The starting design was a nanobody (VHH) that had no well-defined placement on its target, the nucleoside diphosphate kinase of Megamimivirinae. All structures and outcomes described here were computed, and binding was never measured.

Target sequence: MQRTLVLIKPDAFERSLVAEIMGRIEKKNFKIVSMKFWSKAPRNLIEQHYKEHSEQSYFNDNCDFMVSGPIISIVYEGTDAISKIRRLQGNILTPGTIRGDLANDIRENLIHASDSEDSAVDEISIWFPETKMETDN

Starting nanobody: EVQLVESGGGLVKPGGSLRLSCAASGFTFSDYRMAWFRQAPGKEREFVSKIYKSGGTEYADSVKGRFTISRDNAKNSLYLQMNSLRAEDTAVYYCARVASKDLGEFVIWGQGTLVTVSS

Structure prediction before any mutation:
């Protein structure tokens, strides 16, 4: 059983697509292990999440977007959850995927999903630090 | 300034071996995933291998079992050990720093080092 981090982004809330996105993931039999609603995410958590992009010209614009409205952070669990949920996320050009069916933009693209085990561990620790610290004690 | 400088390319016979090195500077090397890509003449640049911060690795199917990626964080260096080389491995090999694909793929490239596998 593998765990991955998903963020439902502010544009999904603005466009009333939250239930549709979560429903697509749920239909693939992935379990929600942890979930937090953020009416406005702390900017420092968003900056940590996107640290690999911190040198890019779009970094501040993306951080502004991610704190512009509500988000949900979710830990999903299931067999090959990282690769399977990434495939379901897809891209704007791939019909049948969340982004291909629903997204209108490359950056405002509804959903984030961890792209590796290394990233999943790191991202879960950012958004759910209390779980990690409890297990380390 | 981010810099990636490859070395170790050259001419080698089929079945031979080469070890490529990449010296990285201008960033905290241990914080980033790193990769090798290659580009043969007239072809698109293609993925060869990736190594994560934690040491996990990925390989293209065409090189699995023959190539080994590694990193030395103390020396800010990335390596590619290439064994059992074939003519089809002839390409310019690029060291790369790769960011998450969530915002679109962003890659910082080195200058490349030429590997020629020929009789």
């Amino acid at each position: 059983m593998q765990r991955t981090l998903v963020l439902i982004k502010p544009d999904a809330f603005e466009r009333s697509l939250v239930a549709e996105i979560m429903g697509r993931i749920e239909k693939k039999n992935f379990k929600i292990v942890s979930m937090k609603f953020w009416s406005k995410a702390p900017r420092n958590l968003i900056e940590q999440h996107y640290k690999e992009h911190s040198e890019q010209s779009y970094f501040n614009d993306n951080c502004d977007f991610m704190v512009s409205g509500p988000i949900i952070s979710i830990v999903y669990e299931g067999t090959d959850a990282i690769s399977k949920i990434r495939r379901l996320q897809g891209n704007i050009l791939t019909p049948g995927t969340i982004r291909g069916d629903l997204a209108n933009d490359i950056r405002e693209n509804l959903i984030h999903a961890s792209d590796s085990e290394d990233s999943a561990v790191d991202e879960i620790s950012i958004w759910f630090p209390e779980t990690k610290m409890e297990t380390d004690n | 300034e981010v810099q990636l400088v490859e070395s170790g390319g050259g001419l080698v016979k089929p079945g031979g071996s080469l070890r490529l090195s990449c010296a990285a500077s201008g960033f905290t090397f241990s914080d980033y995933r790193m990769a090798w890509f290659r580009q043969a003449p007239g072809k698109e640049r293609e993925f060869v291998s990736k190594i994560y911060k934690s040491g996990g690795t990925e390989y293209a199917d065409s090189v699995k079992g023959r190539f080994t990626i590694s990193r030395d964080n103390a020396k800010n260096s990335l390596y590619l050990q290439m064994n059992s080389l074939r003519a089809e491995d002839t390409a310019v090999y690029y060291c790369a720093r790769v960011a998450s694909k969530d915002l679109g793929e962003f890659v910082i490239w080195g200058q490349g080092t030429l590997v020629t596998v020929s009789s």

Residues were numbered sequentially along each chain, not by an antibody scheme. All mutations were made in the nanobody, each time on the best design so far, termed the incumbent.

The first design combined S54→R in CDR2 with S100→R in CDR3, replacing serines with no assignable contacts. The modelled interface improved, and this design became the incumbent. R54 lay against target helix residues D118 and V121, with a backbone hydrogen bond to D118 and a salt bridge to D122. R100 sat near the like-charged target R86. Pairing with the acidic helix plausibly helped, although neither mutation was tested alone.

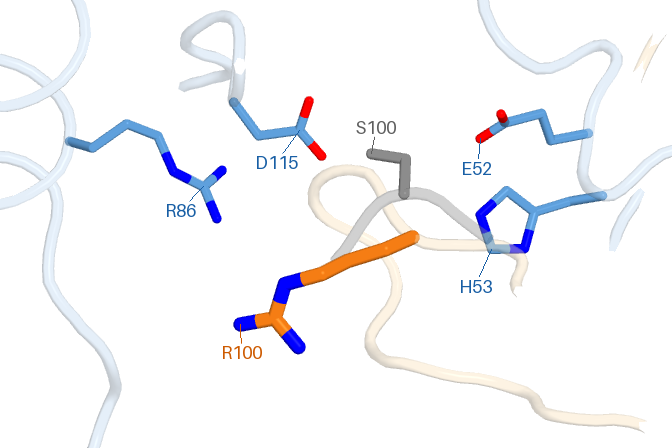
S100→R near target E52, H53, R86 and D115, with the old side chain gray, the new one orange and target residues blue. Throughout, dashed lines are the polar contacts of just the one model drawn; the discussion ignores those that don't recur across predictions.

L103→S and F106→Y altered CDR3, where the leucine had rested on target Y50, H53, Y58 and N62, and the phenylalanine on Q56. The predicted effect was negative. The nanobody could no longer be placed reliably, perhaps because serine was too small and polar to cover this largely aromatic patch.

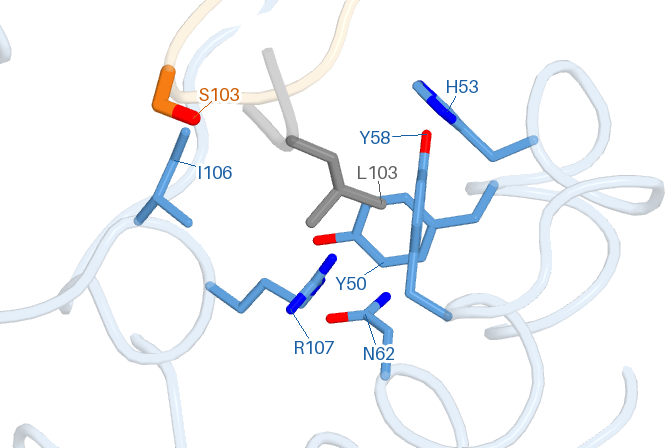
L103→S, laid onto the incumbent's pose, with target Y50, H53, Y58 and N62.

K53→M replaced a CDR2 lysine that formed a salt bridge with target D122, while F106→T replaced the ring beside target Q56. This design was a much poorer predicted binder. No dependable pose emerged. Methionine has roughly the reach of lysine but no charge, so the missing ion pair may have contributed.

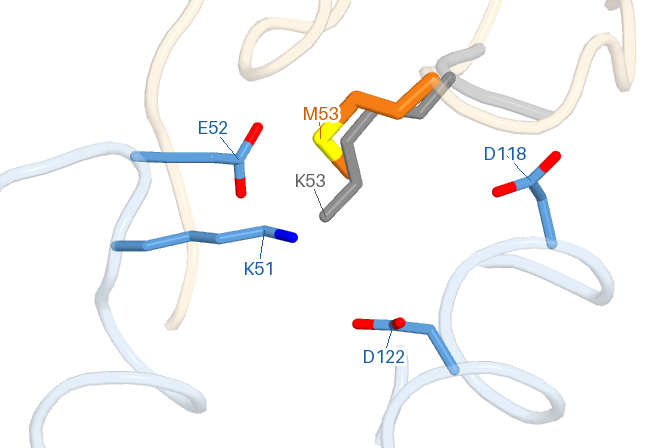
K53→M with target K51, E52, D118 and D122.

Y52→G and R54→E both fell in CDR2, where the tyrosine had contacted target S116 and D118, and the arginine D118, V121 and D122. The modelled interface deteriorated sharply, leaving no defined orientation. Glycine offered no side chain for packing, and glutamate was probably repelled by the target's aspartates.

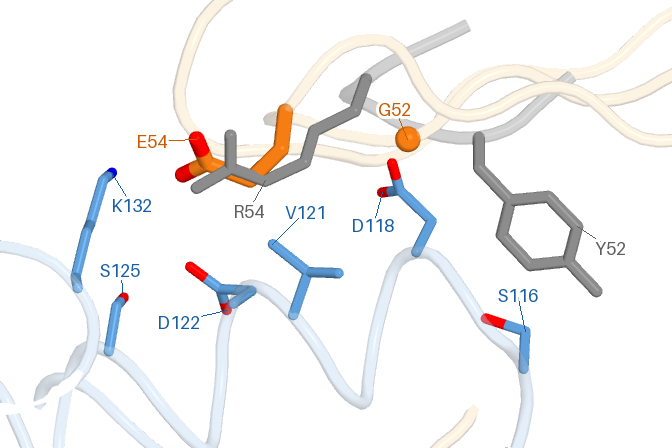
Y52→G and R54→E with target S116, D118, V121 and D122.

L103→Y and F106→A enlarged the residue on target Y50, H53, Y58 and N62 and shortened the one on Q56. The pair was predicted to be beneficial and was carried forward. Y103 packed against target Y50, Y58, N62 and R107 and hydrogen bonded to N62, while A106 still reached Q56. Nanobody R100 gained contact with target H112, and nanobody D102 exchanged its bonds to target K9, Y50 and H112 for contact with H53. The aromatic patch apparently accepted a larger side chain, whereas a ring at 106 seemed dispensable.

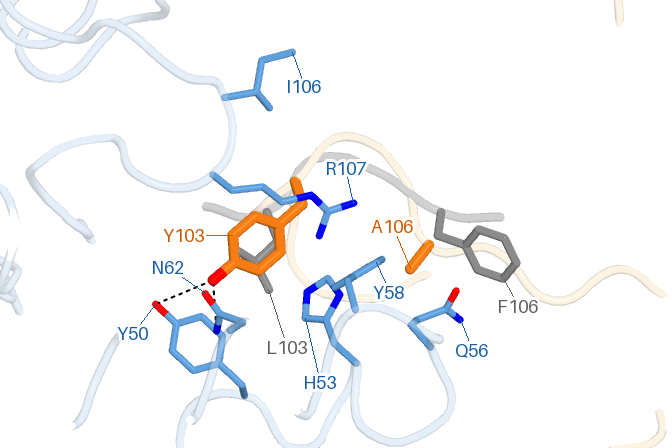
L103→Y and F106→A with target Y50, Q56, Y58, N62 and R107.

Y32→F, at a CDR1 residue touching target E52, was paired with R100→E. By now R100 lay against target H49, H112, D115 and E123, with hydrogen bonds to H49, a salt bridge to E123 and backbone bonds to E52 and H53. The combination was computed to be unfavorable. F32 kept its contact, but E100 sat close to target D115, suggesting repulsion between the carboxylates. Nanobody K101 picked up target H49 and Y50, and its neighbor D102 lost target H53.

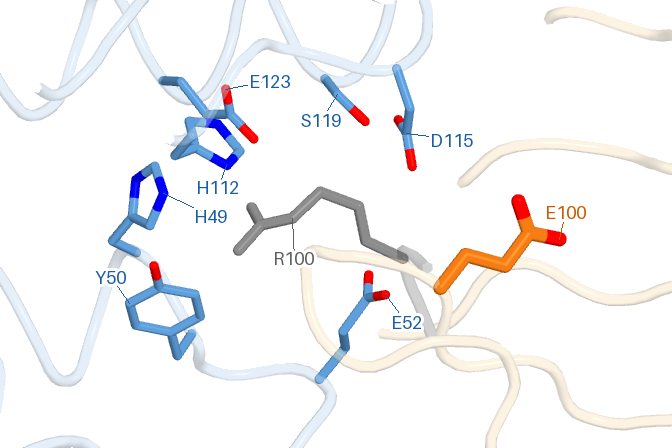
R100→E with target H49, H112, D115 and E123.

R54→S and Y103→P replaced, respectively, the arginine now paired with both target D118 and D122 and the tyrosine on the aromatic patch. The predicted effect was strongly negative, and the placement became uncertain. Serine could not supply salt bridges, and proline may have distorted CDR3 while covering less of the patch.

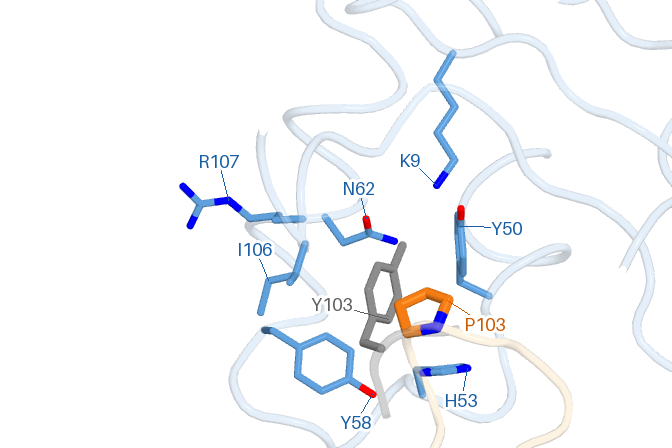
Y103→P with target Y50, Y58, N62 and R107.

R54→S and R100→S restored the original serines in place of arginines that had engaged target D118 and D122, and target H49 and E123, respectively. The reversion was predicted to be highly deleterious. With Y103 and A106 still present, the nanobody had no settled pose, implying that at least one arginine was needed to position it.

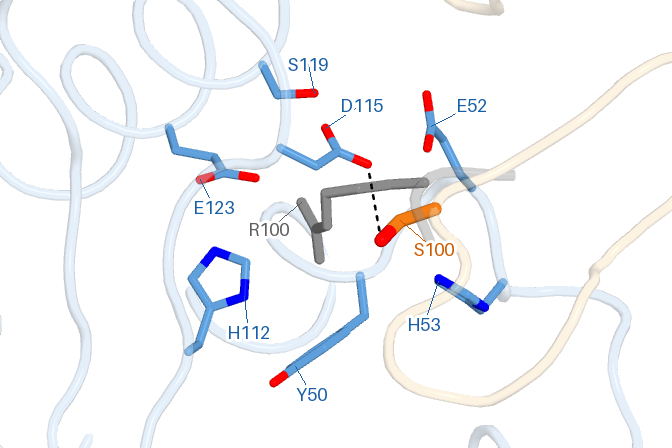
R100→S with target E52, H53, H112, D115 and E123.

R100→Y and K101→Q neutralized adjacent CDR3 residues: the arginine paired with target E123 and a lysine whose backbone bonded to target R86. The modelled interface deteriorated markedly. The backbone bonds to target E52, H53 and R86 survived, and Y100 lay against H112 and D115, but the links to H49 and E123 disappeared. Nanobody D102 left target H53 for salt bridges with K9 and R99. Bulk at position 100 seemed a poor substitute for charge.

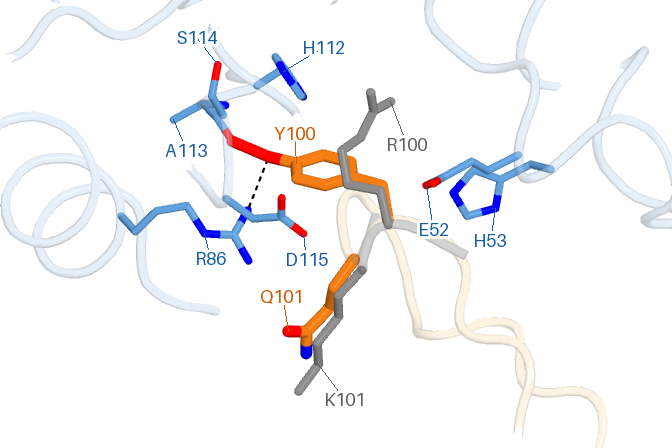
R100→Y and K101→Q with target E52, H53, R86, H112 and D115.

R100→N shortened the side chain that reached target H49 and E123, and A106→F returned a ring to the position beside target Q56. The result was a far poorer predicted binder. N100 kept only a backbone bond to target E52, and F106 found no additional partner. Nanobody D102 again traded target H53 for K9 and R99, while R54 lost its bond to the backbone of target D118. Loss of the arginine's contacts was the likelier cause, since an earlier incumbent had accommodated F106.

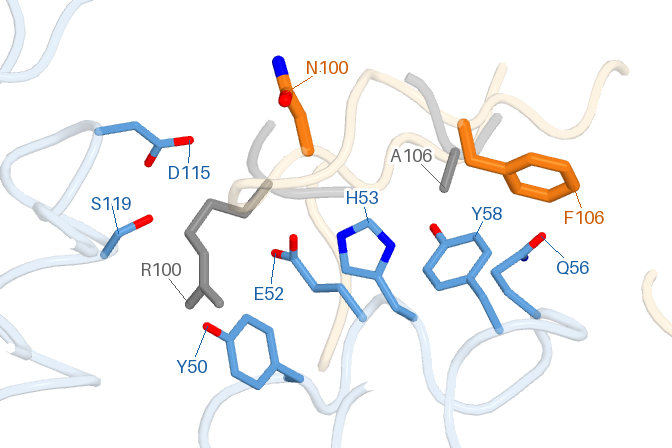
R100→N and A106→F with target E52, H53, Q56 and D115.

K101→D reversed the charge of the residue whose backbone bonded to target R86, and Y103→I replaced the ring on target Y50, Y58, N62 and R107. These mutations were computed to be favorable, and both entered the incumbent. D101 added a salt bridge to target R86 and a backbone bond to D115. I103 covered the tyrosine's partners as well as target H53, without the hydrogen bond to N62. Nanobody R100 gave up its bonds to target H49, gaining a salt bridge with E52 and contact with S119. An acid probably suited R86 better than lysine had, although the isoleucine may have shared the credit.

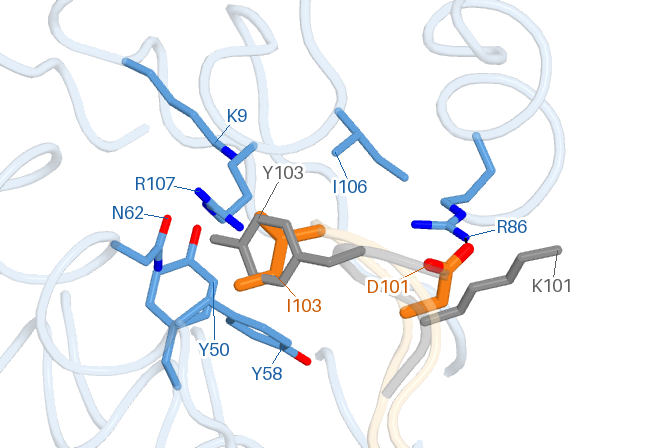
K101→D and Y103→I with target Y50, Y58, N62, R86 and R107.

I103→Y and A106→T changed the residues lying on the aromatic patch and on target Q56. The pair was predicted to be severely deleterious, and no reliable complex was obtained. Because tyrosine had served in an earlier incumbent, its size alone was an unlikely explanation. It may have been incompatible with nanobody D101, or the branched threonine may have fitted poorly at 106.

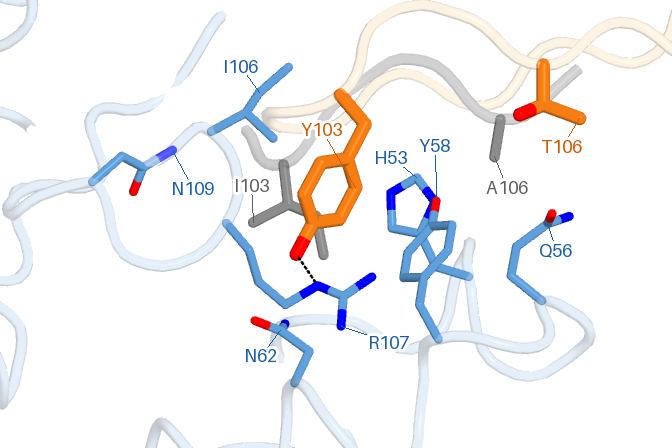
I103→Y and A106→T with target H53, Q56, Y58, N62 and R107.

R33→Y in CDR1 and R97→K in CDR3 replaced arginines that formed salt bridges with target D115 and E55, respectively. The modelled interface deteriorated greatly, and the nanobody lost its defined position. Tyrosine lacked the charge, while lysine kept it with shorter reach and fewer hydrogen bond donors, so either could have been responsible.

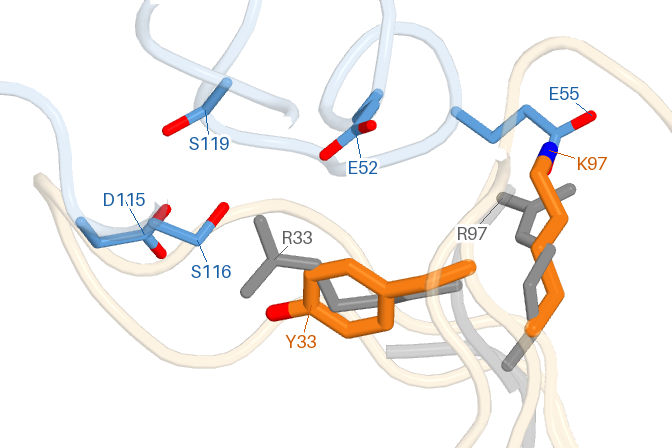
R33→Y and R97→K with target E52, E55, D115 and S119.

R54→Y and R100→H exchanged the arginine paired with target D118 and D122 and the one now paired with target E52, D122 and E123. The predicted effect was negative. Both positions lost their salt bridges, but Y54 still lay along the target helix and hydrogen bonded to D122. H100 touched target Y50, bonded to the backbone of H49 and kept its own backbone bonds. Nanobody R33 gained target E52 and S119. These contacts seemed to compensate only partly for the missing charges.

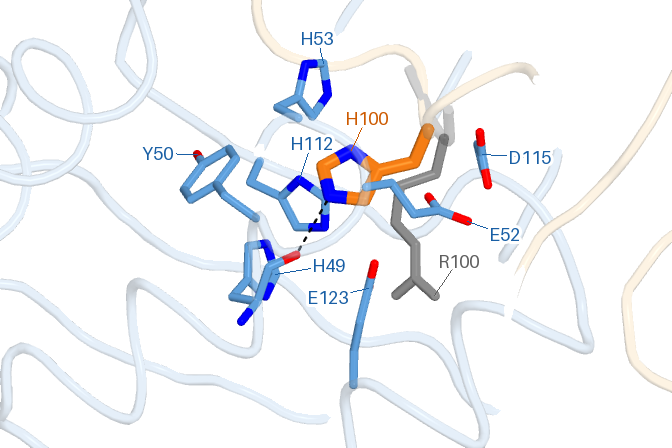
R100→H with target H49, Y50, E52, H53 and E123.

A99→V enlarged a CDR3 residue set against target E52 and H53, and I108→L altered one that only grazed target E55. The design was computed to be highly unfavorable. V99 retained the same partners, and L108 made no persistent contact. Nanobody R54 lost a salt bridge and a hydrogen bond to target D118, and R100 its packing against target E52, although R33 gained bonds to target E52 and S119, and I103 to target R107. Valine may have crowded the loop, but the contacts did not clearly explain so large an effect.

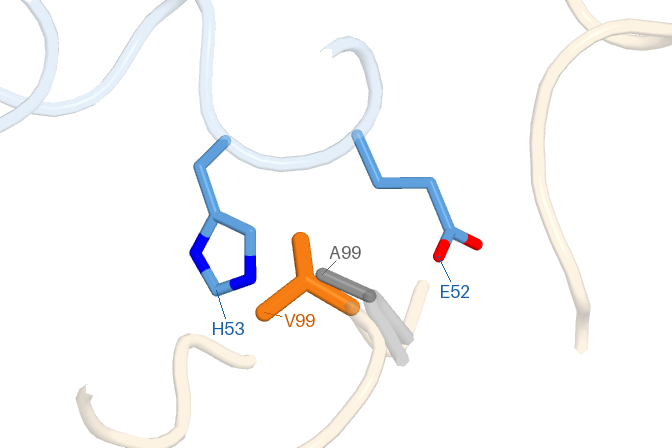
A99→V with target E52 and H53.

The best design overall was therefore the incumbent established by K101→D and Y103→I, which differed from the start by S54→R, S100→R, K101→D, L103→I and F106→A. It was a far better predicted binder than the starting nanobody, although its interface was modelled with only moderate confidence.

Final nanobody: EVQLVESGGGLVKPGGSLRLSCAASGFTFSDYRMAWFRQAPGKEREFVSKIYKRGGTEYADSVKGRFTISRDNAKNSLYLQMNSLRAEDTAVYYCARVARDDIGEAVIWGQGTLVTVSS

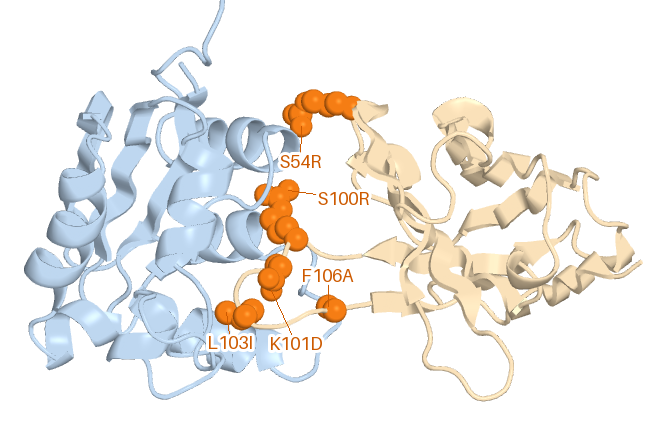
The final complex, with the target pale blue, the nanobody pale orange and side chains that differ from the start as orange spheres.

Taken together, the predictions favored a binder that matched the target's charges locally. Basic residues faced the acidic regions: nanobody K53 and R54 at the target helix bearing D118 and D122, R100 among target E52, D122 and E123, and R33 and R97 at target D115 and E55. Acids suited the basic regions, with nanobody D101 at target R86 and D102 at target K9 and R99. Position 103 called for a substantial hydrophobic side chain against target Y50 and Y58, isoleucine in the best design, accompanied by alanines at 99 and 106. Because mutations came in pairs, these individual preferences remained inferences. The predictions disfavored designs that neutralized or reversed the charges facing the target's acids, removed the ring at nanobody position 52, placed serine or proline at 103, or enlarged either alanine.